# Fitting a nanobody to an aromatic patch on a DUF192 protein

How does a binder cover exposed greasy rings while satisfying the polar groups beside them? This site on the DUF192 domain-containing protein of Haloarcula vallismortis poses that problem, mixing aromatic side chains with asparagine and arginine. Structures and binding verdicts alike come from calculation here, not experiment.

Target: MTVTEERLVLQLPEERVVTEKAETFYEKLKGLRFRSSGKMFFDLGKVARTMVDTVFVYDDLYLYFLDEDMTVVERKCLPPNRFYTPETGYRFLLESFEDLNLEEGDEVNVELPGLSGFAVAQHG

Starting nanobody: EVQLVESGGGLVQPGGSLRLSCAASGRTSSILAVGWFRQAPGQEREFVALIIFVLGSTDYSDSAKGRFTISRDNAKNTVYLQMNSLKPEDTGVYFCAATLIGDNRGPYWGQGTQVTVSS

Predicted structure:
């Protein structure tokens, strides 16, 4: 059982969501395989048209491809057991079993959990 | 429809080895990937190893990496899990599962085979 404890709070245009973050090689390779619920955020480290897949993913998966500014450049709902290469280069990927209602051009911002109401200068 | 039957489980001493087999029948030409999973009493079923047929790629859980090897004999429609350097914490029921190309349904599971690592 390897659920990452690292999470992110993301600010979407109309809501805040909590997502897991894939940090290690294993977490990035595993992703949301063997699951039917949850969200996961990936940083590819560069802009590329890296192929994604839903092998052993247990339900339809919403994929949000983000550029370096964390702006949605492509969205796709992919059924289980498929391969897909996005049409646009991306750096970040947000996967979710729930539709997050993000559209191309929407911006996503990272927030620290539990600190969203504090002024940044208070944390040094 | 795919049916899977695991075999090769048993009782082994710590440090020992076992080879599990997952024999597939039915629509075996449509198999996209096979995974091995295990479940100890009172625990959730956990991922052990994966082989994706079309890519030829393999993947392992952290606990399996370096000790276990997943492999395939296409001629026999069988996937193997070679388990070396076994530890008591590897004890559990081992299941194989297959998923099919283009199939939206959840995977096809075998019945499981018991592995017990104990002195």
């Amino acid at each position: 059982m390897t659920v990452t404890e690292e999470r992110l709070v993301l600010q979407l245009p109309e809501e805040r969501v909590v997502t897991e973050k894939a940090e290690t090689f294993y977490e990035k390779l595993k992703g949301l395989r063997f699951r039917s619920s949850g969200k996961m955020f990936f940083d590819l480290g560069k802009v590329a048209r890296t192929m994604v897949d839903t092998v052993f993913v247990y339900d339809d998966l919403y994929l949000y491809f983000l550029d370096e500014d964390m702006t949605v450049v492509e969205r796709k709902c992919l059924p289980p057991n498929r391969f897909y290469t996005p049409e646009t280069g991306y750096r970040f990927l947000l996967e979710s079993f729930e539709d997050l209602n993000l559209e191309e051009g929407d911006e996503v911002n990272v927030e620290l959990p539990g600190l969203s109401g504090f002024a940044v200068a208070q944390h040094g | 429809e795919v049916q899977l039957v695991e075999s090769g489980g048993g009782l082994v001493q710590p440090g020992g080895s076992l080879r599990l087999s997952c024999a597939a029948s039915g629509r075996t030409s449509s198999i996209l990937a096979v995974g091995w999973f295990r479940q100890a009493p009172g625990q959730e079923r956990e991922f052990v190893a994966l082989i994706i047929f079309v890519l030829g790629s393999t993947d392992y859980s952290d606990s399996a990496k370096g000790r276990f090897t997943i492999s395939r004999d296409n001629a026999k429609n069988t996937v193997y899990l070679q388990m070396n350097s076994l530890k008591p914490e590897d004890t559990g029921v081992y299941f194989c599962a297959a998923t099919l190309i283009g199939d939206n349904r959840g995977p096809y599971w075998g019945q499981g085979t018991q592995v017990t690592v104990s002195s």

Numbering runs sequentially along each chain, not by an antibody scheme. The target offers Y26 and L29 on helices, and loops bearing F34, M51, V55, F56, Y58, N81, R82 and F83. Every change is to the binder, and each candidate is built from and compared with the running best.

## D59S/D103S

What happens when two aspartates become serines? Binder D59, in CDR2, lies against target L29, while the backbone of D103, in CDR3, hydrogen-bonds to target N81. Predicted binding is stronger, and both changes are kept. S59 only grazes L29, and S103 retains the backbone bond. Removing charge beside a leucine may help, though neither change is tested alone.

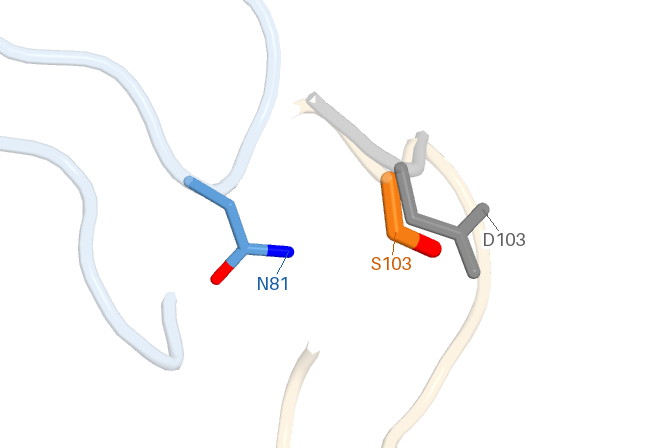
D103S beside target N81, with the old side chain gray, the new one orange and target residues blue. Here and below, any dashes link polar atoms that lie close in one sampled model; some don't hold up in repeat predictions, and the text doesn't count them.

## A33G/G102I

Can one loop gain a glycine while another gives one up? A33, in CDR1, rests on target F56, and G102's backbone bonds to target R82. The candidate comes out far behind in the prediction, with no reliable pose. A lost methyl or a branched residue straining CDR3 could be responsible.

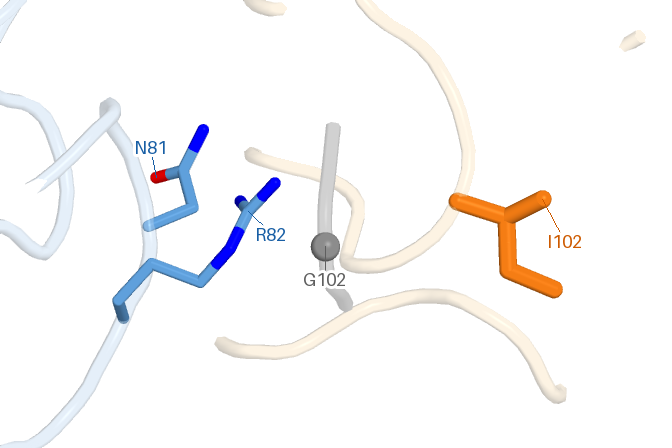
G102I overlaid on the earlier pose, with target N81 and R82.

## V34T/S103P

What about threonine in CDR1 and proline in CDR3? V34 skims target F56, and S103 makes the backbone bond to target N81. By the model, binding is far less likely, and the docking is uncertain. Proline lacks an amide hydrogen and restricts the backbone, so it is a plausible, unproven culprit.

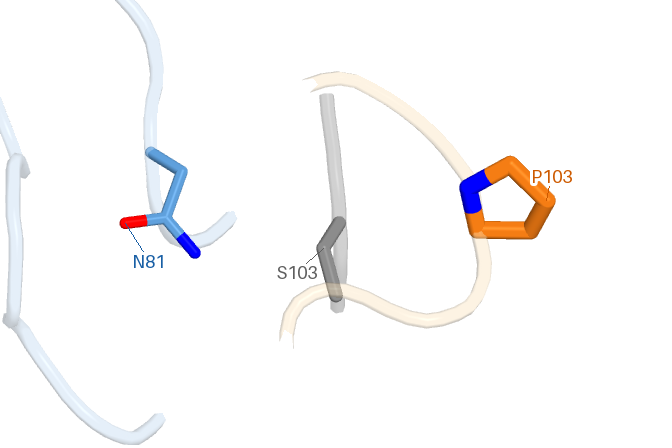
S103P overlaid on the earlier pose, with target N81.

## P107K

How does lysine fare at CDR3 position 107, where proline lies against target F56 and Y58? The change is predicted to destabilize the complex severely, leaving no dependable pose. A flexible, charged chain probably cannot replace a compact ring against these aromatics.

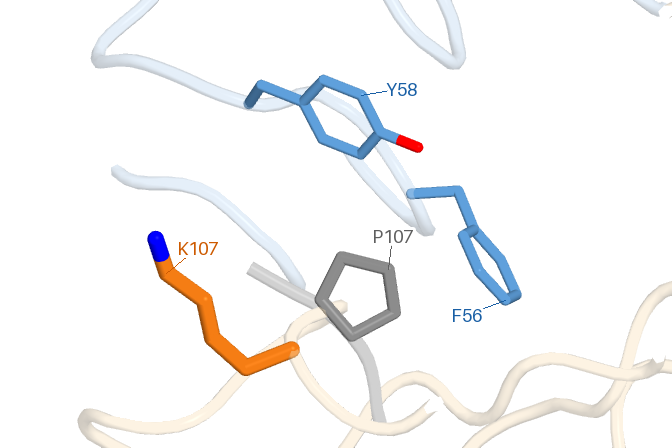
P107K overlaid on the earlier pose, with target F56 and Y58.

## S59I

What does isoleucine do where S59 only grazes target L29? It comes out ahead in the prediction and joins the running best. I59 packs against L29, suggesting that the extra hydrocarbon buries surface that serine leaves exposed.

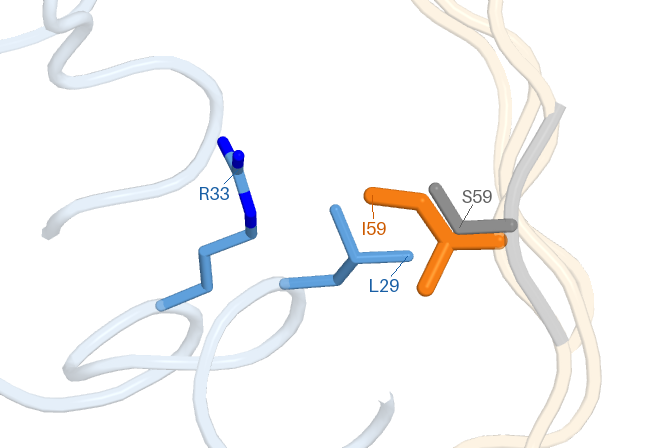
S59I with target L29 and R33.

## L32A/I52A/I59V/G102E

Suppose three hydrophobic side chains shrink and a glutamate arrives? L32 contacts target V55, N81 and F83; I52 meets V55, and I59 meets L29. G102 bonds through its backbone to target N81 and R82. Predicted binding is much weaker, with no convincing placement. Stripping so much packing at once is a likely cause.

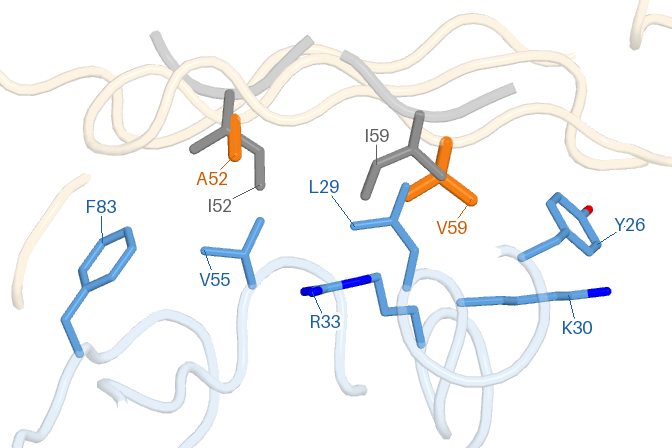
I59V and I52A with target residues including L29, V55 and F83.

## A33H/I52T/L55Y/P107H

Can more polar residues take over these packing sites? A33 and P107 touch target F56, P107 also touches Y58, I52 meets V55, and L55 covers M51 and F83. The model finds binding much less likely and settles on no pose. Histidines may crowd F56, but the four effects cannot be separated.

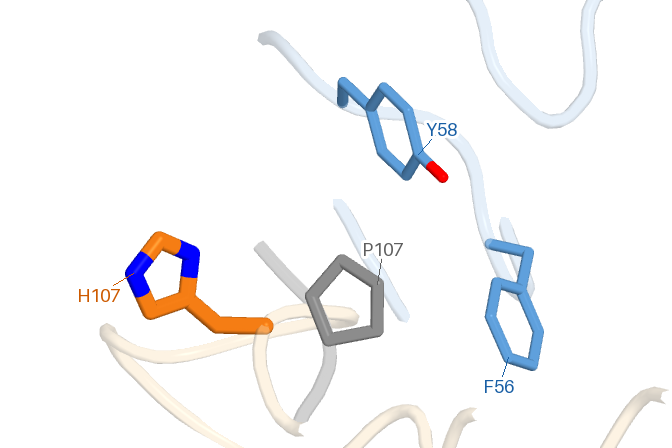
P107H overlaid on the earlier pose, with target F56 and Y58.

## G35E/L55I/I101S/N104K

What follows from adding two charges, a serine and an isoleucine? G35 brushes target F56, L55 covers M51 and F83, I101 brushes N81, and N104 hydrogen-bonds to R82. This candidate falls far behind in the prediction and lacks a trustworthy pose. Glutamate beside F56 could bury a charge, and lysine might repel R82.

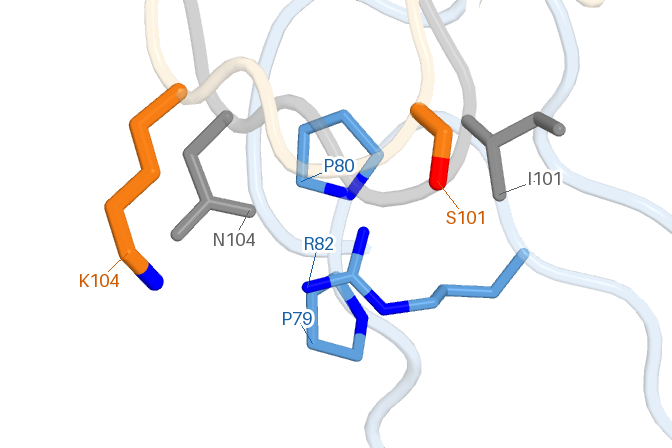
N104K and I101S overlaid on the earlier pose, with target P79, P80 and R82.

## I52Y/I101L

How do tyrosine and leucine compare with I52, packed against target V55, and I101, just reaching target N81? Predicted binding is weaker. Y52 keeps V55 and hydrogen-bonds to target R33, L101 skims N81 and F83, and I59 gains Y26. However, binder V54 loses target F83, and L55 loses both M51 and F83. The larger ring may displace CDR2, costing more than its new bond earns.

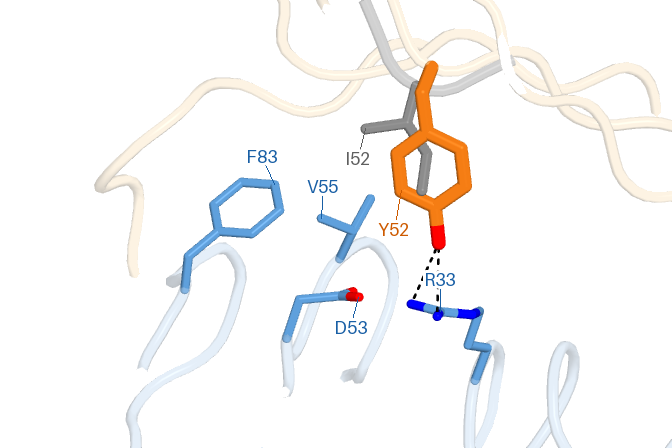
I52Y with target R33, D53, V55 and F83.

## I59D/S103P

What if aspartate returns to position 59, alongside proline at 103? I59 presses on target L29, and S103's backbone bonds to target N81. The pair is predicted to destabilize the complex greatly, and no clear pose emerges. The starting design docks with D59, so suspicion falls more on proline.

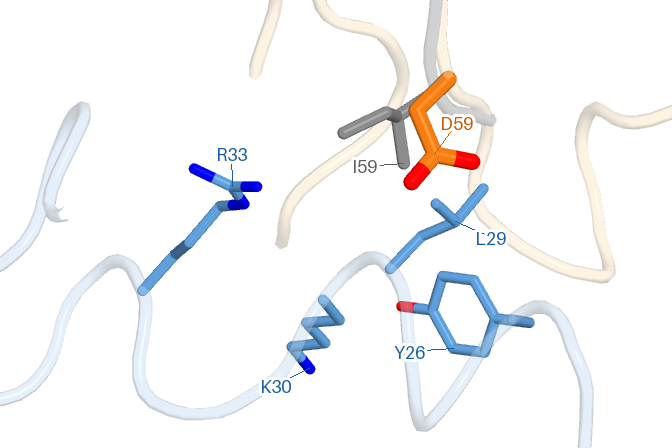
I59D overlaid on the earlier pose, with target Y26, L29, K30 and R33.

## L55I/I101T

Do branching and polarity matter here? L55 sits against target M51 and F83, while I101 brushes target N81. Predicted binding is about the same, and the running best stays. I55 only skims F83, and T101 makes no lasting contact. The contacts do not explain why this thinner packing costs so little.

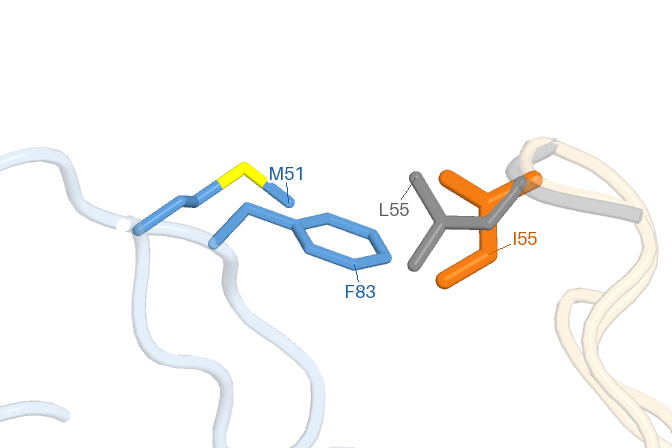
L55I with target M51 and F83.

## N104F

Can phenylalanine stand in for N104, which hydrogen-bonds to target R82? By the model, this candidate is less likely to bind. F104 finds no steady partner, and binder V54 loses target F83. The ring apparently gives up a polar contact without burying itself in return.

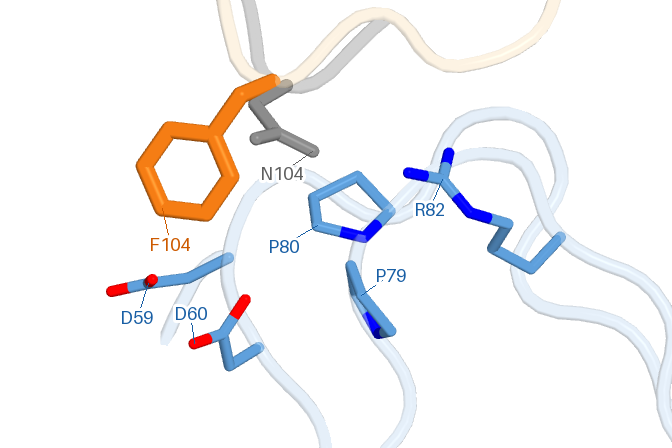
N104F with target residues including P79, P80 and R82.

## I52R/L100Y

What do arginine and tyrosine bring, when I52 packs against target V55 and L100 grazes target N81? They come out behind in the prediction. R52 keeps V55 and forms a salt bridge with target D53, but sits close to the positive target R33. Y100 still only grazes N81. Repulsion or bulk at 52 may outweigh the bridge, though tyrosine could contribute.

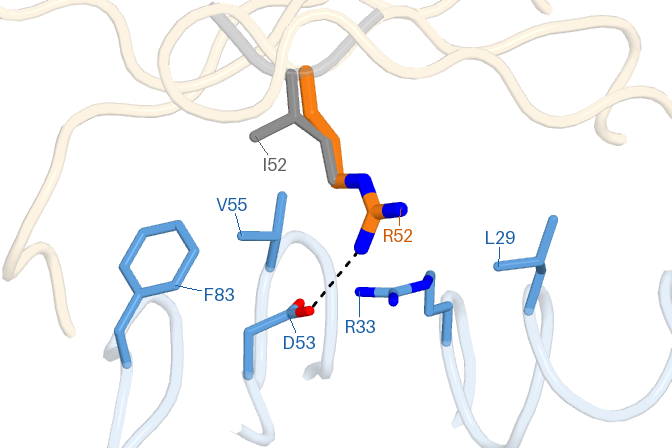
I52R with target residues including R33, D53 and V55.

## G102Q

Must position 102 be glycine for its backbone to bond to target N81 and R82? With glutamine, predicted binding is essentially unchanged, and the change is not kept. Q102 preserves both bonds and leans on R82, while I59 gains target Y26. There seems to be room for a side chain, though the added contacts bring no clear gain.

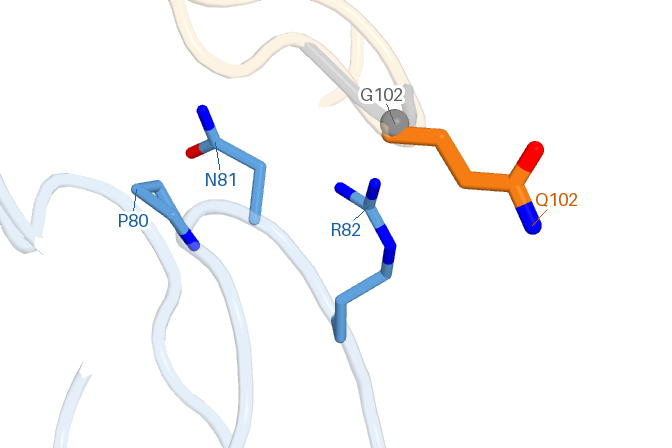
G102Q with target P80, N81 and R82.

## I59D/T99D/L100A/S103I

How does the interface take two aspartates, an alanine and an isoleucine? I59 meets target L29; T99 packs against F56 and N81 and hydrogen-bonds to N81; L100 grazes N81, and S103's backbone bonds to it. Predicted binding is far weaker, with no credible pose. Charge at 99, beside F56, is one possible cause.

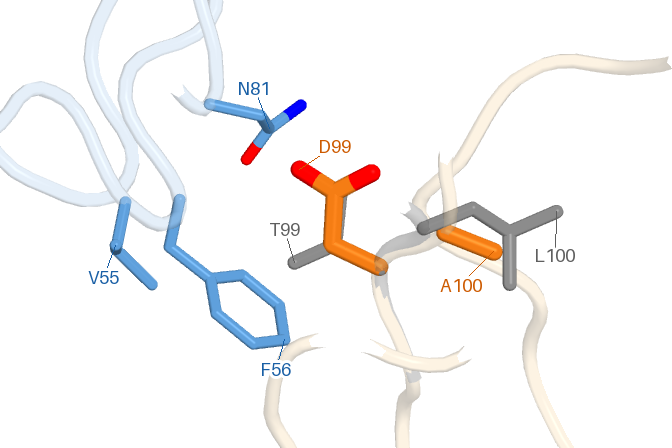
T99D and L100A overlaid on the earlier pose, with target V55, F56 and N81.

## G35A/L55F/I101N/G102E

What comes of changes across all three CDRs? G35 brushes target F56, L55 covers M51 and F83, I101 brushes N81, and G102's backbone bonds to N81 and R82. Together the changes are predicted to stabilize the complex, and all are kept.

A35 now packs against target F34 and F56, F55 holds M51 and F83, and N101 still brushes N81. E102 keeps the backbone bond to N81 and lies against R82. Binder I59 gains target Y26, while both 102 and N104 lose their bonds to R82. Fuller packing around the aromatics may explain the gain, but no single change can claim it.

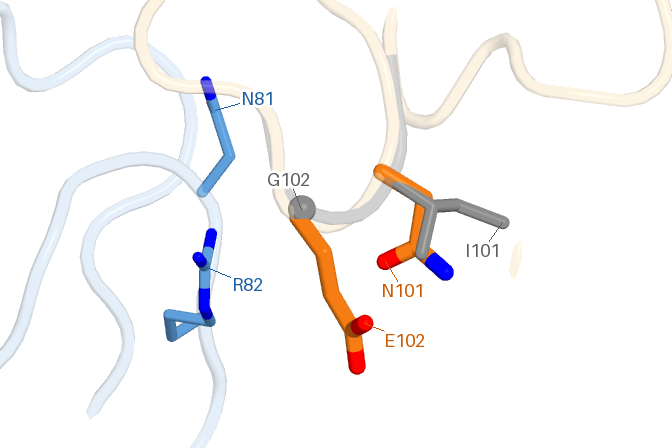
G102E and I101N with target N81 and R82.

## What this target wants from a binder

The best design overall carries G35A/L55F/D59I/I101N/G102E/D103S. Its modelled interface is confident, and its predicted binding is far stronger than the starting nanobody's.

Final nanobody: EVQLVESGGGLVQPGGSLRLSCAASGRTSSILAVAWFRQAPGQEREFVALIIFVFGSTIYSDSAKGRFTISRDNAKNTVYLQMNSLKPEDTGVYFCAATLNESNRGPYWGQGTQVTVSS

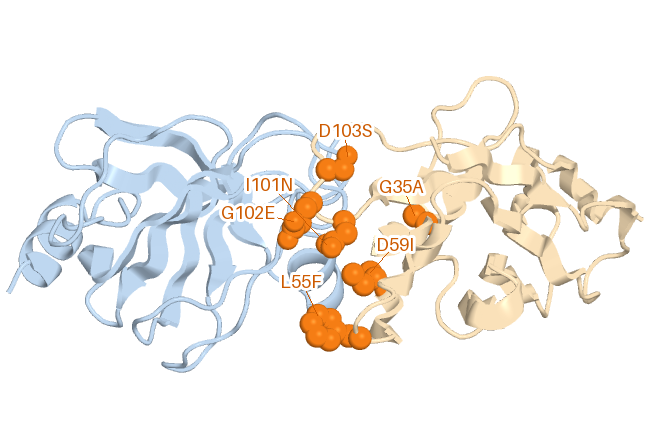
The whole final complex, target pale blue and binder pale orange, with side chains that differ from the start as orange spheres.

The predictions favor close, largely nonpolar packing around target F56, supplied by binder A33, A35, L50, A97, T99 and P107. Framework F37 and F47 cover target F34. Hydrophobic side chains at binder positions 32, 52, 54 and 55 cover target V55, F83 and M51, and isoleucine at 59 suits target L29 and Y26.

At the polar edge, they favor hydrogen bonds to target N81 from T99 and the backbone at 102 and 103. Position 102 accepts glutamine or glutamate, and 101 tolerates polar residues.

They argue against lysine at 107 and phenylalanine at 104. Less certainly, since these changes come in groups, they discourage proline at 103, tyrosine or arginine at 52, acids beside target F56, and shrinking several hydrophobic contacts at once.